# Side-chain preferences of a nanobody against a HicA family toxin

A phenylalanine on a loop, with glutamates just before it and an arginine just after, marks the site that this nanobody covers. The target is a HicA family toxin of a type II toxin-antitoxin system, and the site also takes in helical surfaces and a short glycine-containing loop. All structures and binding effects described here come from computation, and none of the binders has been made or assayed.

Target sequence: MGALSNVSIAQFRAVLTMLGLRCVRTKGGHEAWQEEGMFRPVIFQTHVDPVPEFIIRSNIRTLGITREEFIRLLNS

Starting nanobody sequence: EVQLVESGGGLVQPGRSLTLSCAASGFSVEYRRGGWYRQAPGKQRELVAAITLDGTDYADSVKGRFTISRDNAKNSIYLQMNSLRPEDTALYYCAAMDFPRVERYWGQGTQVTVSS

Predicted complex (target, then binder):
């Protein structure tokens, strides 16, 4: 599926929020989102919309969820 | 209901090892983000080790000494603690995030004391 190639910034933020992350820093056109159980934040550029697919793939791994779980959260 | 129960803590001498266990009920630990945290008296709770589908990660202070693992058959998460130091003395908690509820659950904690 091409579901990861058209993820808007708004959709990505919504999934991060559903997973309990919050924006902890905004600097230089980037947002960093994190929750207590993460050693490394999710980082993405706020002026690049849709979010590049490789950023989505990398962050799914960082979030520790499956692609199917991410897609389900996108569509909820 | 969801429960996490920690065990395996105790009083040990510096340089020794302990294995902490976290048995989960009410949800499956398979494919879930899990972690071990610790809190020493007068300090903030800190993340010590994390396990996800992507692998494991550790606080710098414990890298090379601690190993987090998961046993899906026993629905449990473990922390192997080697080369223990007095500064590792703390109340250790496990935590896991449950899908689809997207909620974090905590155990009651198990005390580790490293002292001569």
């Amino acid at each position: 599926m091409g579901a990861l190639s058209n993820v808007s910034i708004a959709q990505f933020r919504a999934v991060l929020t559903m997973l309990g992350l919050r924006c902890v820093r905004t600097k230089g056109g980037h947002e960093a989102w994190q929750e207590e159980g993460m050693f490394r934040p999710v980082i993405f550029q706020t002026h690049v919309d849709p979010v590049p697919e490789f950023i989505i793939r990398s962050n799914i791994r960082t979030l520790g969820i499956t692609r199917e779980e991410f897609i389900r959260l996108l569509n909820s | 209901e969801v429960q996490l129960v920690e065990s395996g803590g105790g009083l040990v001498q510096p340089g020794r090892s302990l294995t902490l266990s976290c048995a989960a009920s009410g949800f499956s630990v398979e494919y879930r983000r899990g972690g071990w945290y610790r809190q020493a008296p007068g300090k903030q709770r800190e993340l010590v080790a994390a396990i996800t589908l992507d692998g494991t990660d550790y606080a710098d202070s414990v890298k090379g000494r601690f190993t987090i693992s998961r046993d899906n058959a026993k629905n449990s998460i473990y922390l192997q603690m080697n080369s223990l130091r007095p500064e590792d003395t703390a109340l250790y908690y496990c935590a896991a995030m449950d899908f689809p509820r997207v909620e974090r659950y905590w155990g009651q904690g198990t005390q580790v004391t490293v002292s001569s």

In the starting model, the target's Phe39 lies against the binder's Leu47, Ala50, Asp57 and Ala59, while the target's Glu35 and Glu36 pair with binder arginines. Every edit is to the binder. Each variant is built on and compared with the current lead, initially the starting design, and its edits are carried forward only where stated.

## CDR1 and CDR2 at the target's loops

R33M replaces a CDR1 arginine that forms a salt bridge with the target's Glu35 and a hydrogen bond to its Leu63 backbone. Predicted binding is weaker. The variant has no reliable placement on the target, plausibly because methionine keeps much of arginine's length but offers neither a charge nor a hydrogen-bond donor.

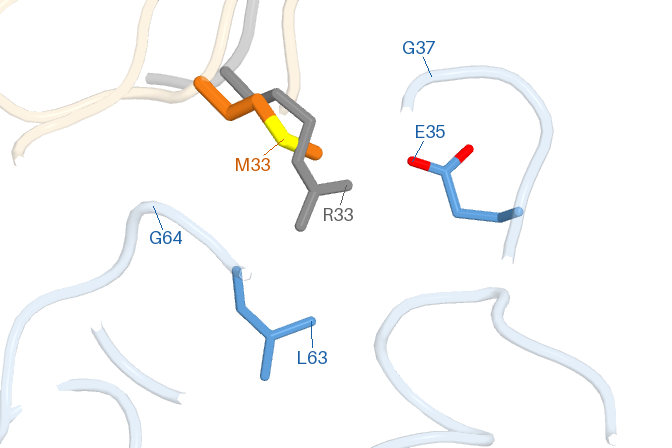
R33M is shown with the old side chain in gray, the new one in orange, and target residues Glu35, Gly37, Leu63 and Gly64 in blue. Only one of the repeated predictions is pictured each time, with dashes for its possible hydrogen bonds; some don't hold up in repeat predictions, and the text doesn't count them.

R32K+D57Y alters Arg32 in CDR1, which pairs with the target's Glu69, and Asp57 in CDR2, which rests on the target's Phe39 and pairs with its Arg40. The predicted effect is strongly negative. No dependable binding mode emerges. Lysine keeps the original charge whereas tyrosine trades charge for bulk, but their effects cannot be separated here.

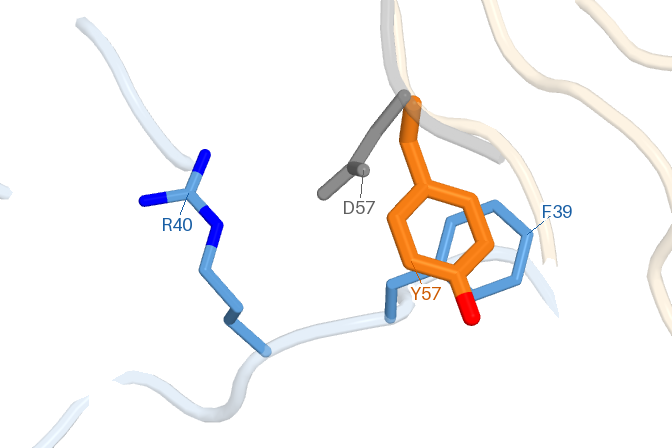
D57Y is shown near target Phe39 and Arg40, with the variant laid onto the earlier design's pose.

D54I puts a branched hydrophobic residue in place of a CDR2 aspartate lying against the target's Arg61. The edit is predicted to be tolerated, with no clear gain. Ile54 meets the target's Gly64 and Ile65, binder Thr52 gains a hydrogen bond to the Gly64 backbone, and binder Arg33 reaches target Gly37. In CDR3, however, Phe99 and Val102 lose contact with target Ile65 and Leu19, respectively, so gains and losses may cancel.

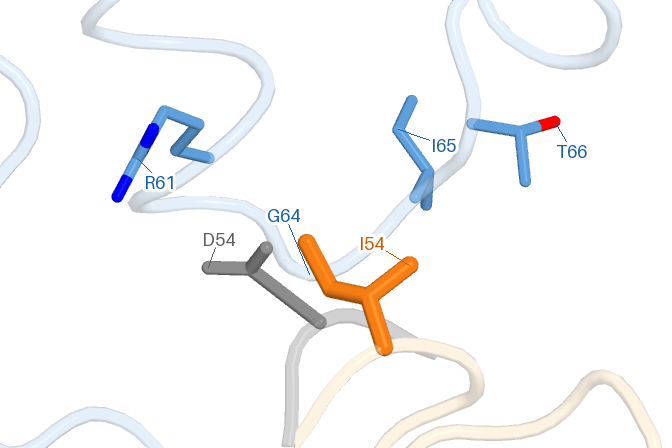
D54I is shown with target Arg61, Gly64, Ile65 and Thr66, with the old binder laid onto the new pose.

D57L changes only the aspartate that contacts the target's Phe39 and Arg40. This variant is expected to be a much weaker binder, and its position on the target is uncertain. Leucine resembles aspartate in shape, which suggests that the missing carboxylate is what matters.

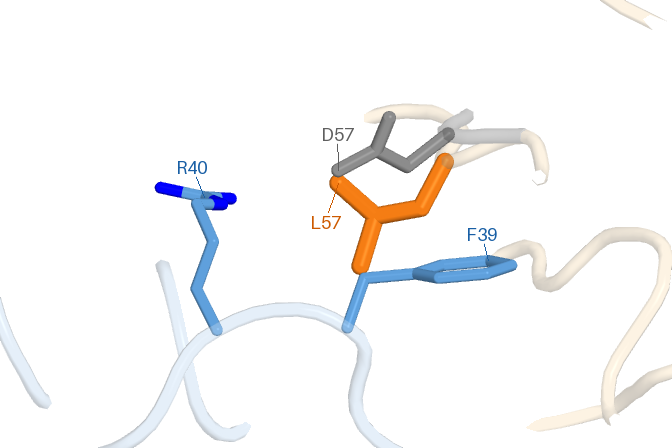
D57L appears beside target Phe39 and Arg40, with the variant superposed on the earlier design's pose.

D57M offers the same target residues, Phe39 and Arg40, a flexible nonpolar side chain. The variant is predicted to bind worse, again without a well-defined complex. Flexibility may make methionine less costly than leucine, but neither can form the salt bridge.

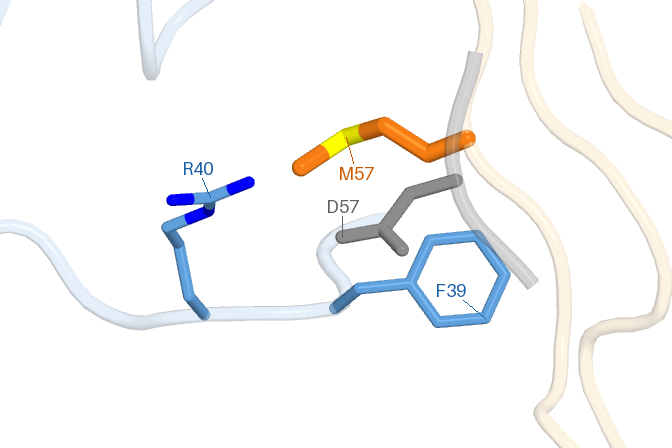
D57M is drawn with target Phe39 and Arg40.

## CDR3 and CDR1 around the target's Leu19 and Glu35

V102A+R104K shortens two CDR3 residues: Val102, which sits on the target's Leu19, and Arg104, which pairs with its Glu35. Predicted binding is essentially unchanged. Ala102 only grazes target Met18 and Leu19, Lys104 keeps the salt bridge, and binder Arg33 gains contact with target Met38. Either basic side chain appears to serve at position 104.

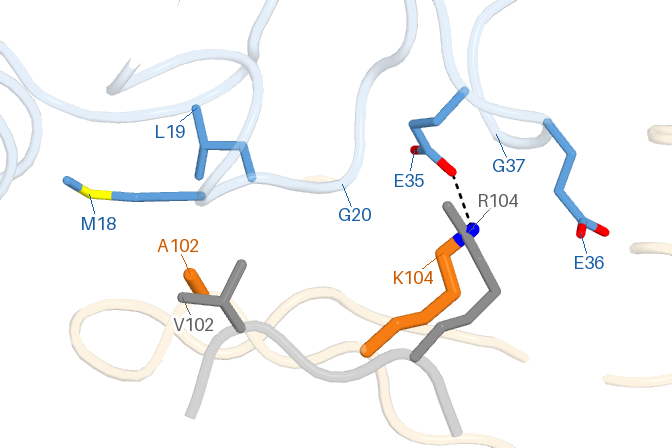
V102A+R104K is shown among target residues including Met18, Leu19, Glu35 and Glu36.

M97V+R104K combines the same exchange opposite the target's Glu35 with an edit to CDR3 Met97, which brushes target Leu19 and Glu35. The predicted effect is neutral. Val97 has no persistent contact with the target and Lys104 again holds the salt bridge, so the methionine's light contacts probably contribute little here.

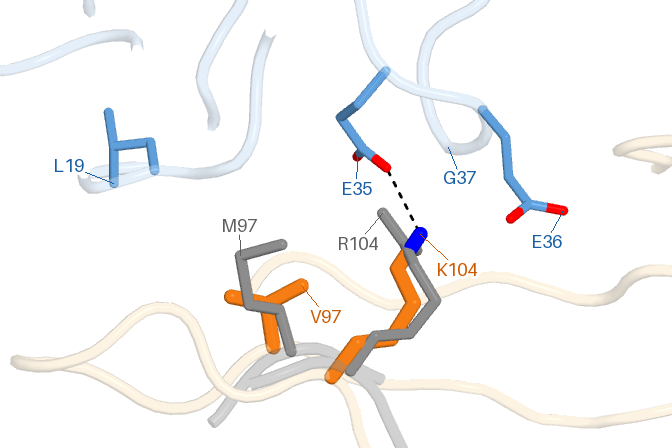
M97V+R104K is drawn with target Leu19, Glu35, Glu36 and Gly37.

R33H places histidine where arginine links the target's Glu35 side chain and Leu63 backbone. The edit is predicted to be damaging, and it leaves the binding mode unresolved. Histidine can form hydrogen bonds, but it is short and mostly uncharged at neutral pH, so like methionine it probably cannot engage both partners.

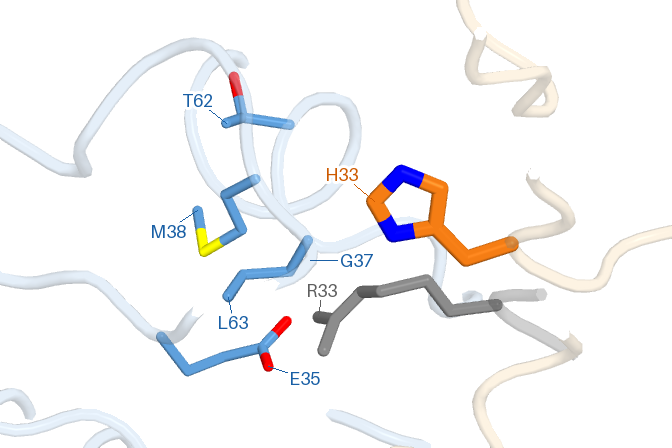
R33H is shown with target Glu35, Gly37, Met38, Thr62 and Leu63.

V102A, on its own, trims the valine that rests on the target's Leu19. The variant is predicted to bind about as well as the current lead. Ala102 makes only a glancing contact with target Met18, implying that the valine's packing is dispensable.

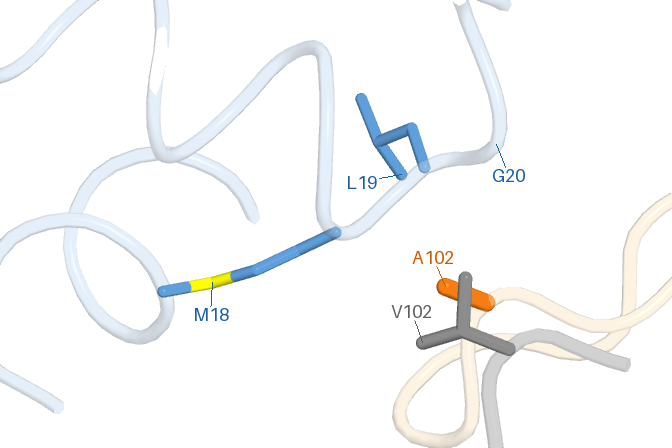
V102A appears next to target Met18, Leu19 and Gly20.

Y31F+R33S removes the hydroxyl from CDR1 Tyr31, which skims the target's Gly64, and shortens the arginine that engages target Glu35 and Leu63. Predicted binding is much weaker, and no trustworthy arrangement of the complex is found. The result fits the other replacements of Arg33, although Y31F may add to the cost.

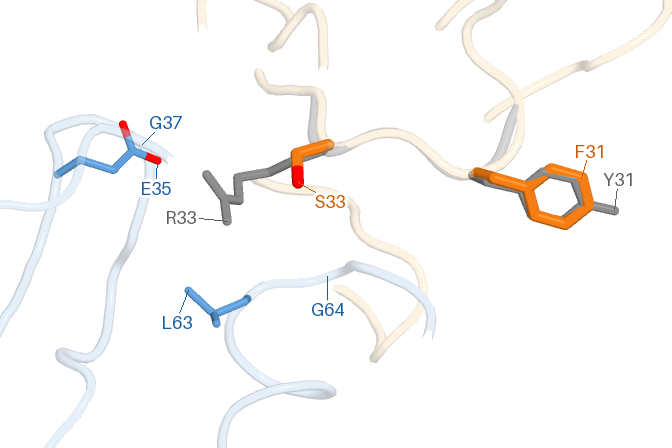
Y31F+R33S is laid onto the earlier design's pose beside target Glu35, Gly37, Leu63 and Gly64.

## The target's Gly64 loop and surrounding charges

D54Y introduces an aromatic ring in place of the aspartate next to the target's Arg61. The predicted effect is strongly positive, and the variant becomes the current lead. Tyr54 retains the Arg61 contact, extends over target Gly64 and Ile65, and forms a hydrogen bond to the Ile65 backbone. Glycine leaves the main chain accessible, so a flat ring with hydrogen-bonding capacity may suit this surface better than either aspartate or isoleucine.

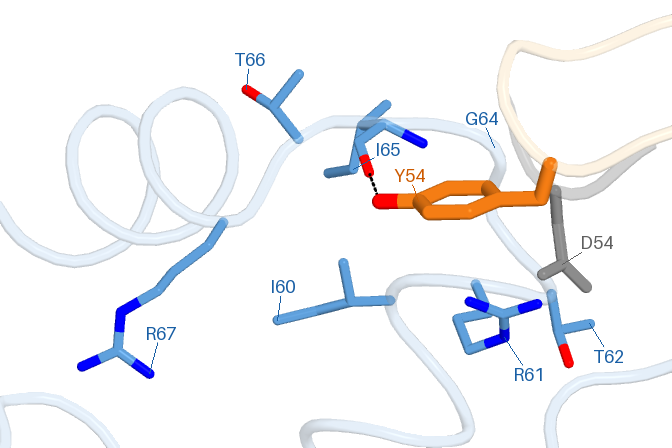
D54Y is shown with target residues including Ile60, Arg61, Gly64 and Ile65.

T52N edits a CDR2 threonine that lies against the target's Gly64. The variant is expected to be a weaker binder than the current lead, which now carries Tyr54. Asn52 still meets Gly64, so the contacts do not explain the difference.

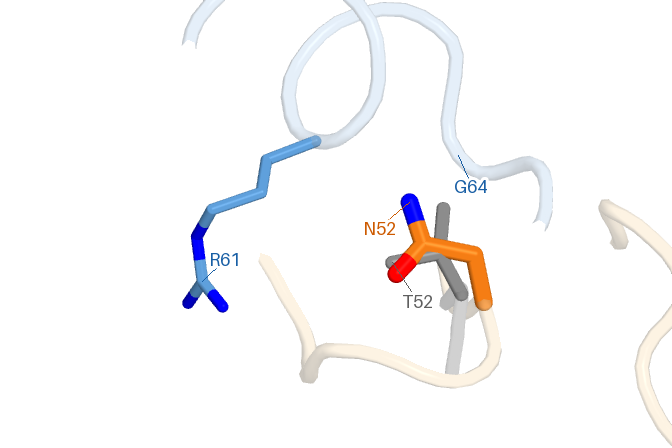
T52N is drawn with target Arg61 and Gly64.

F99K replaces a CDR3 phenylalanine that, in the current lead, leans on the target's Glu69. The predicted effect is negative. Despite the nearby acid, Lys99 finds no lasting partner on the target, and the edit seems to give up ring packing without earning a salt bridge.

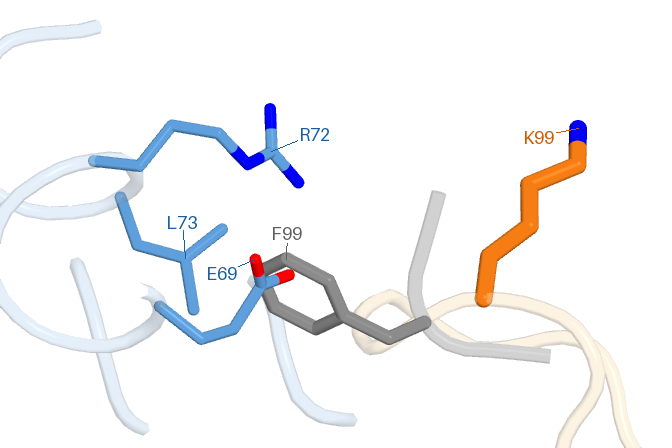
F99K is shown near target Glu69, Arg72 and Leu73.

Y58K+R104F changes CDR2 Tyr58, in marginal contact with the target's Phe39, and the arginine paired with its Glu35. Together the edits are predicted to be damaging. Lys58 stays at the fringe of Phe39, and Phe104 merely brushes Glu35. The lost salt bridge is a plausible cause, though neither edit is examined alone.

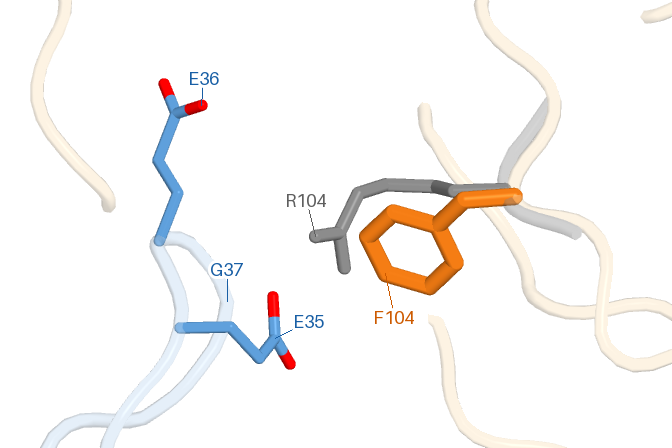
R104F appears with target Glu35, Glu36 and Gly37.

D57L+F99E alters Asp57 and Phe99, which in the current lead's model rest on the target's Phe39 and Glu69, respectively. The variant is predicted to bind far worse and cannot be placed reliably. D57L alone is already very costly in the starting design. Glu99 might also be repelled by target Glu69, but its share is unknown.

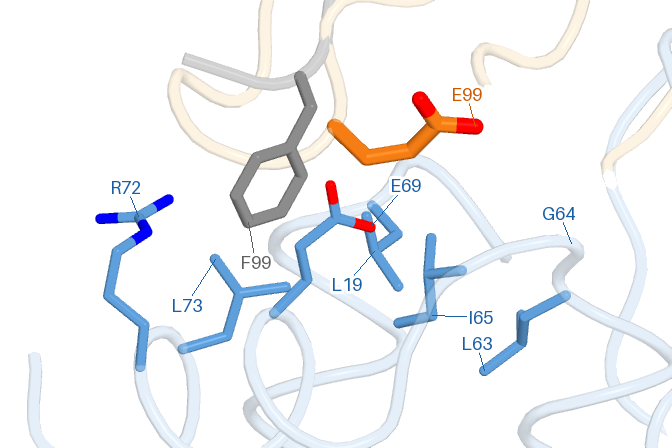
F99E is shown among target residues including Leu19, Ile65, Glu69 and Arg72.

L53I+R104K makes conservative edits to CDR2 Leu53, which lightly contacts the target's Gly64, Ile65 and Thr66, and to Arg104, a partner of target Glu35. Predicted binding is stronger, and both edits join D54Y in the current lead. Ile53 settles against Thr66 while Lys104 preserves the salt bridge. Closer packing at position 53 would fit the neutral results of earlier variants containing R104K, but no variant isolates L53I.

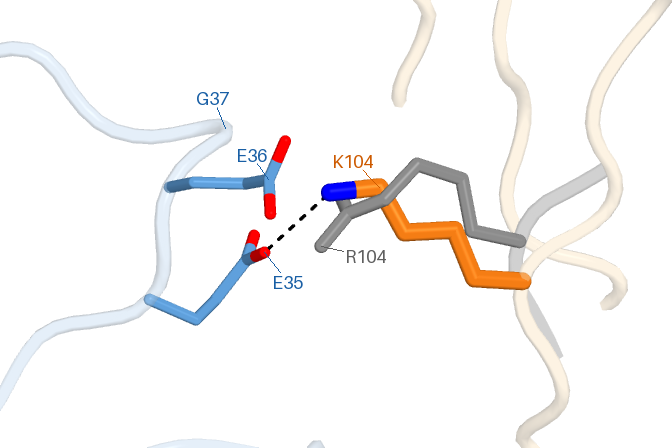
R104K is drawn with target Glu35, Glu36 and Gly37.

T52V swaps the hydroxyl for a methyl group on the threonine beside the target's Gly64. The edit is predicted to be severely damaging. Val52 still contacts Gly64, but binder Ile53 loses target Thr66 and binder Tyr54 loses target Gly64. Since asparagine also falls short, threonine's shape and hydroxyl may both be needed to position CDR2.

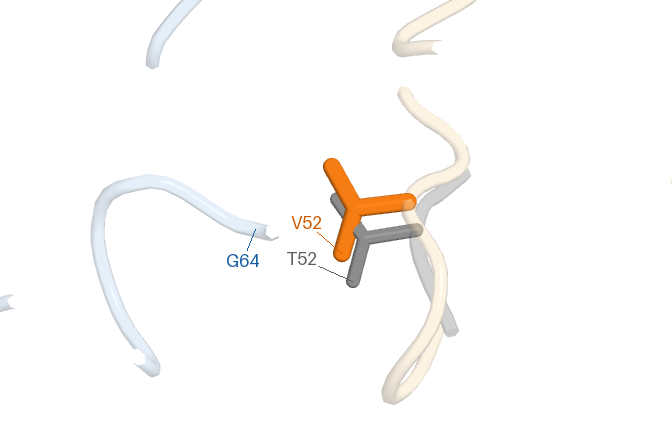
T52V is shown beside target Gly64.

R32Q removes the charge from Arg32, which pairs with the target's Glu69 in the starting model but hardly reaches it in the current lead. The edit is predicted to be advantageous and is carried forward. Gln32 makes no sustained contact with the target, yet the binder's Arg33, Tyr54 and Phe99 gain packing on target Met38, Ile60 and Leu19, respectively. The benefit is probably indirect, arising from a small adjustment in how the loops sit.

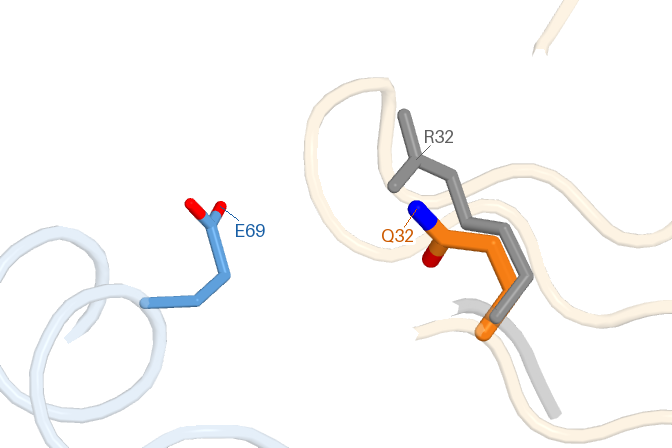
R32Q is drawn with target Glu69.

## The interface as a whole

The best design in the series carries R32Q+L53I+D54Y+R104K. Its modelled interface is well defined, and it is expected to be a much stronger binder than the starting design.

Final nanobody sequence: EVQLVESGGGLVQPGRSLTLSCAASGFSVEYQRGGWYRQAPGKQRELVAAITIYGTDYADSVKGRFTISRDNAKNSIYLQMNSLRPEDTALYYCAAMDFPRVEKYWGQGTQVTVSS

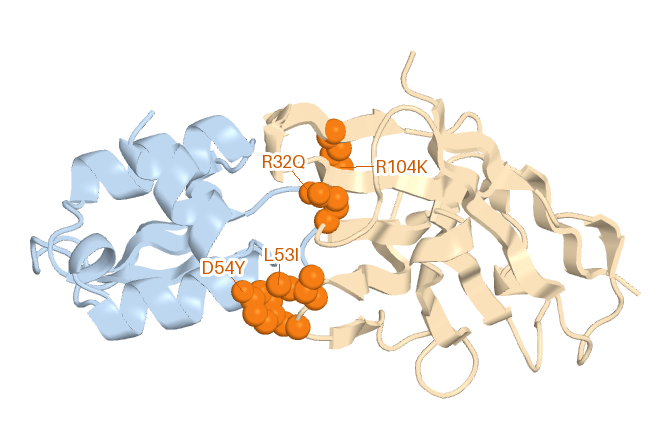
The whole final complex is shown with the target in pale blue, the binder in pale orange, and the side chains that differ from the start as orange spheres.

Along the target's loop from Glu35 to Arg40, the predictions favor complementary charges on the binder: arginine at 33 and lysine or arginine at 104 for Glu35, and aspartate at 57 for Arg40. The binder's Tyr37, Arg45, Leu47, Ala50, Ala59 and Trp106 also cover this loop, although no variant probes them.

At the target's Gly64 loop, the predictions favor a CDR2 with tyrosine at 54, for ring packing and a hydrogen bond to the target backbone, and threonine at 52. Isoleucine at 53 is favored in combination with Lys104. Elsewhere on the binder, phenylalanine is preferred to lysine at 99 and neutral glutamine to arginine at 32, while 97 and 102 accept smaller residues in the starting design. The predictions argue against replacing Arg33 or Thr52, putting a hydrophobic residue at 57 or a charge at 99, and, less certainly, removing the positive charge at 104.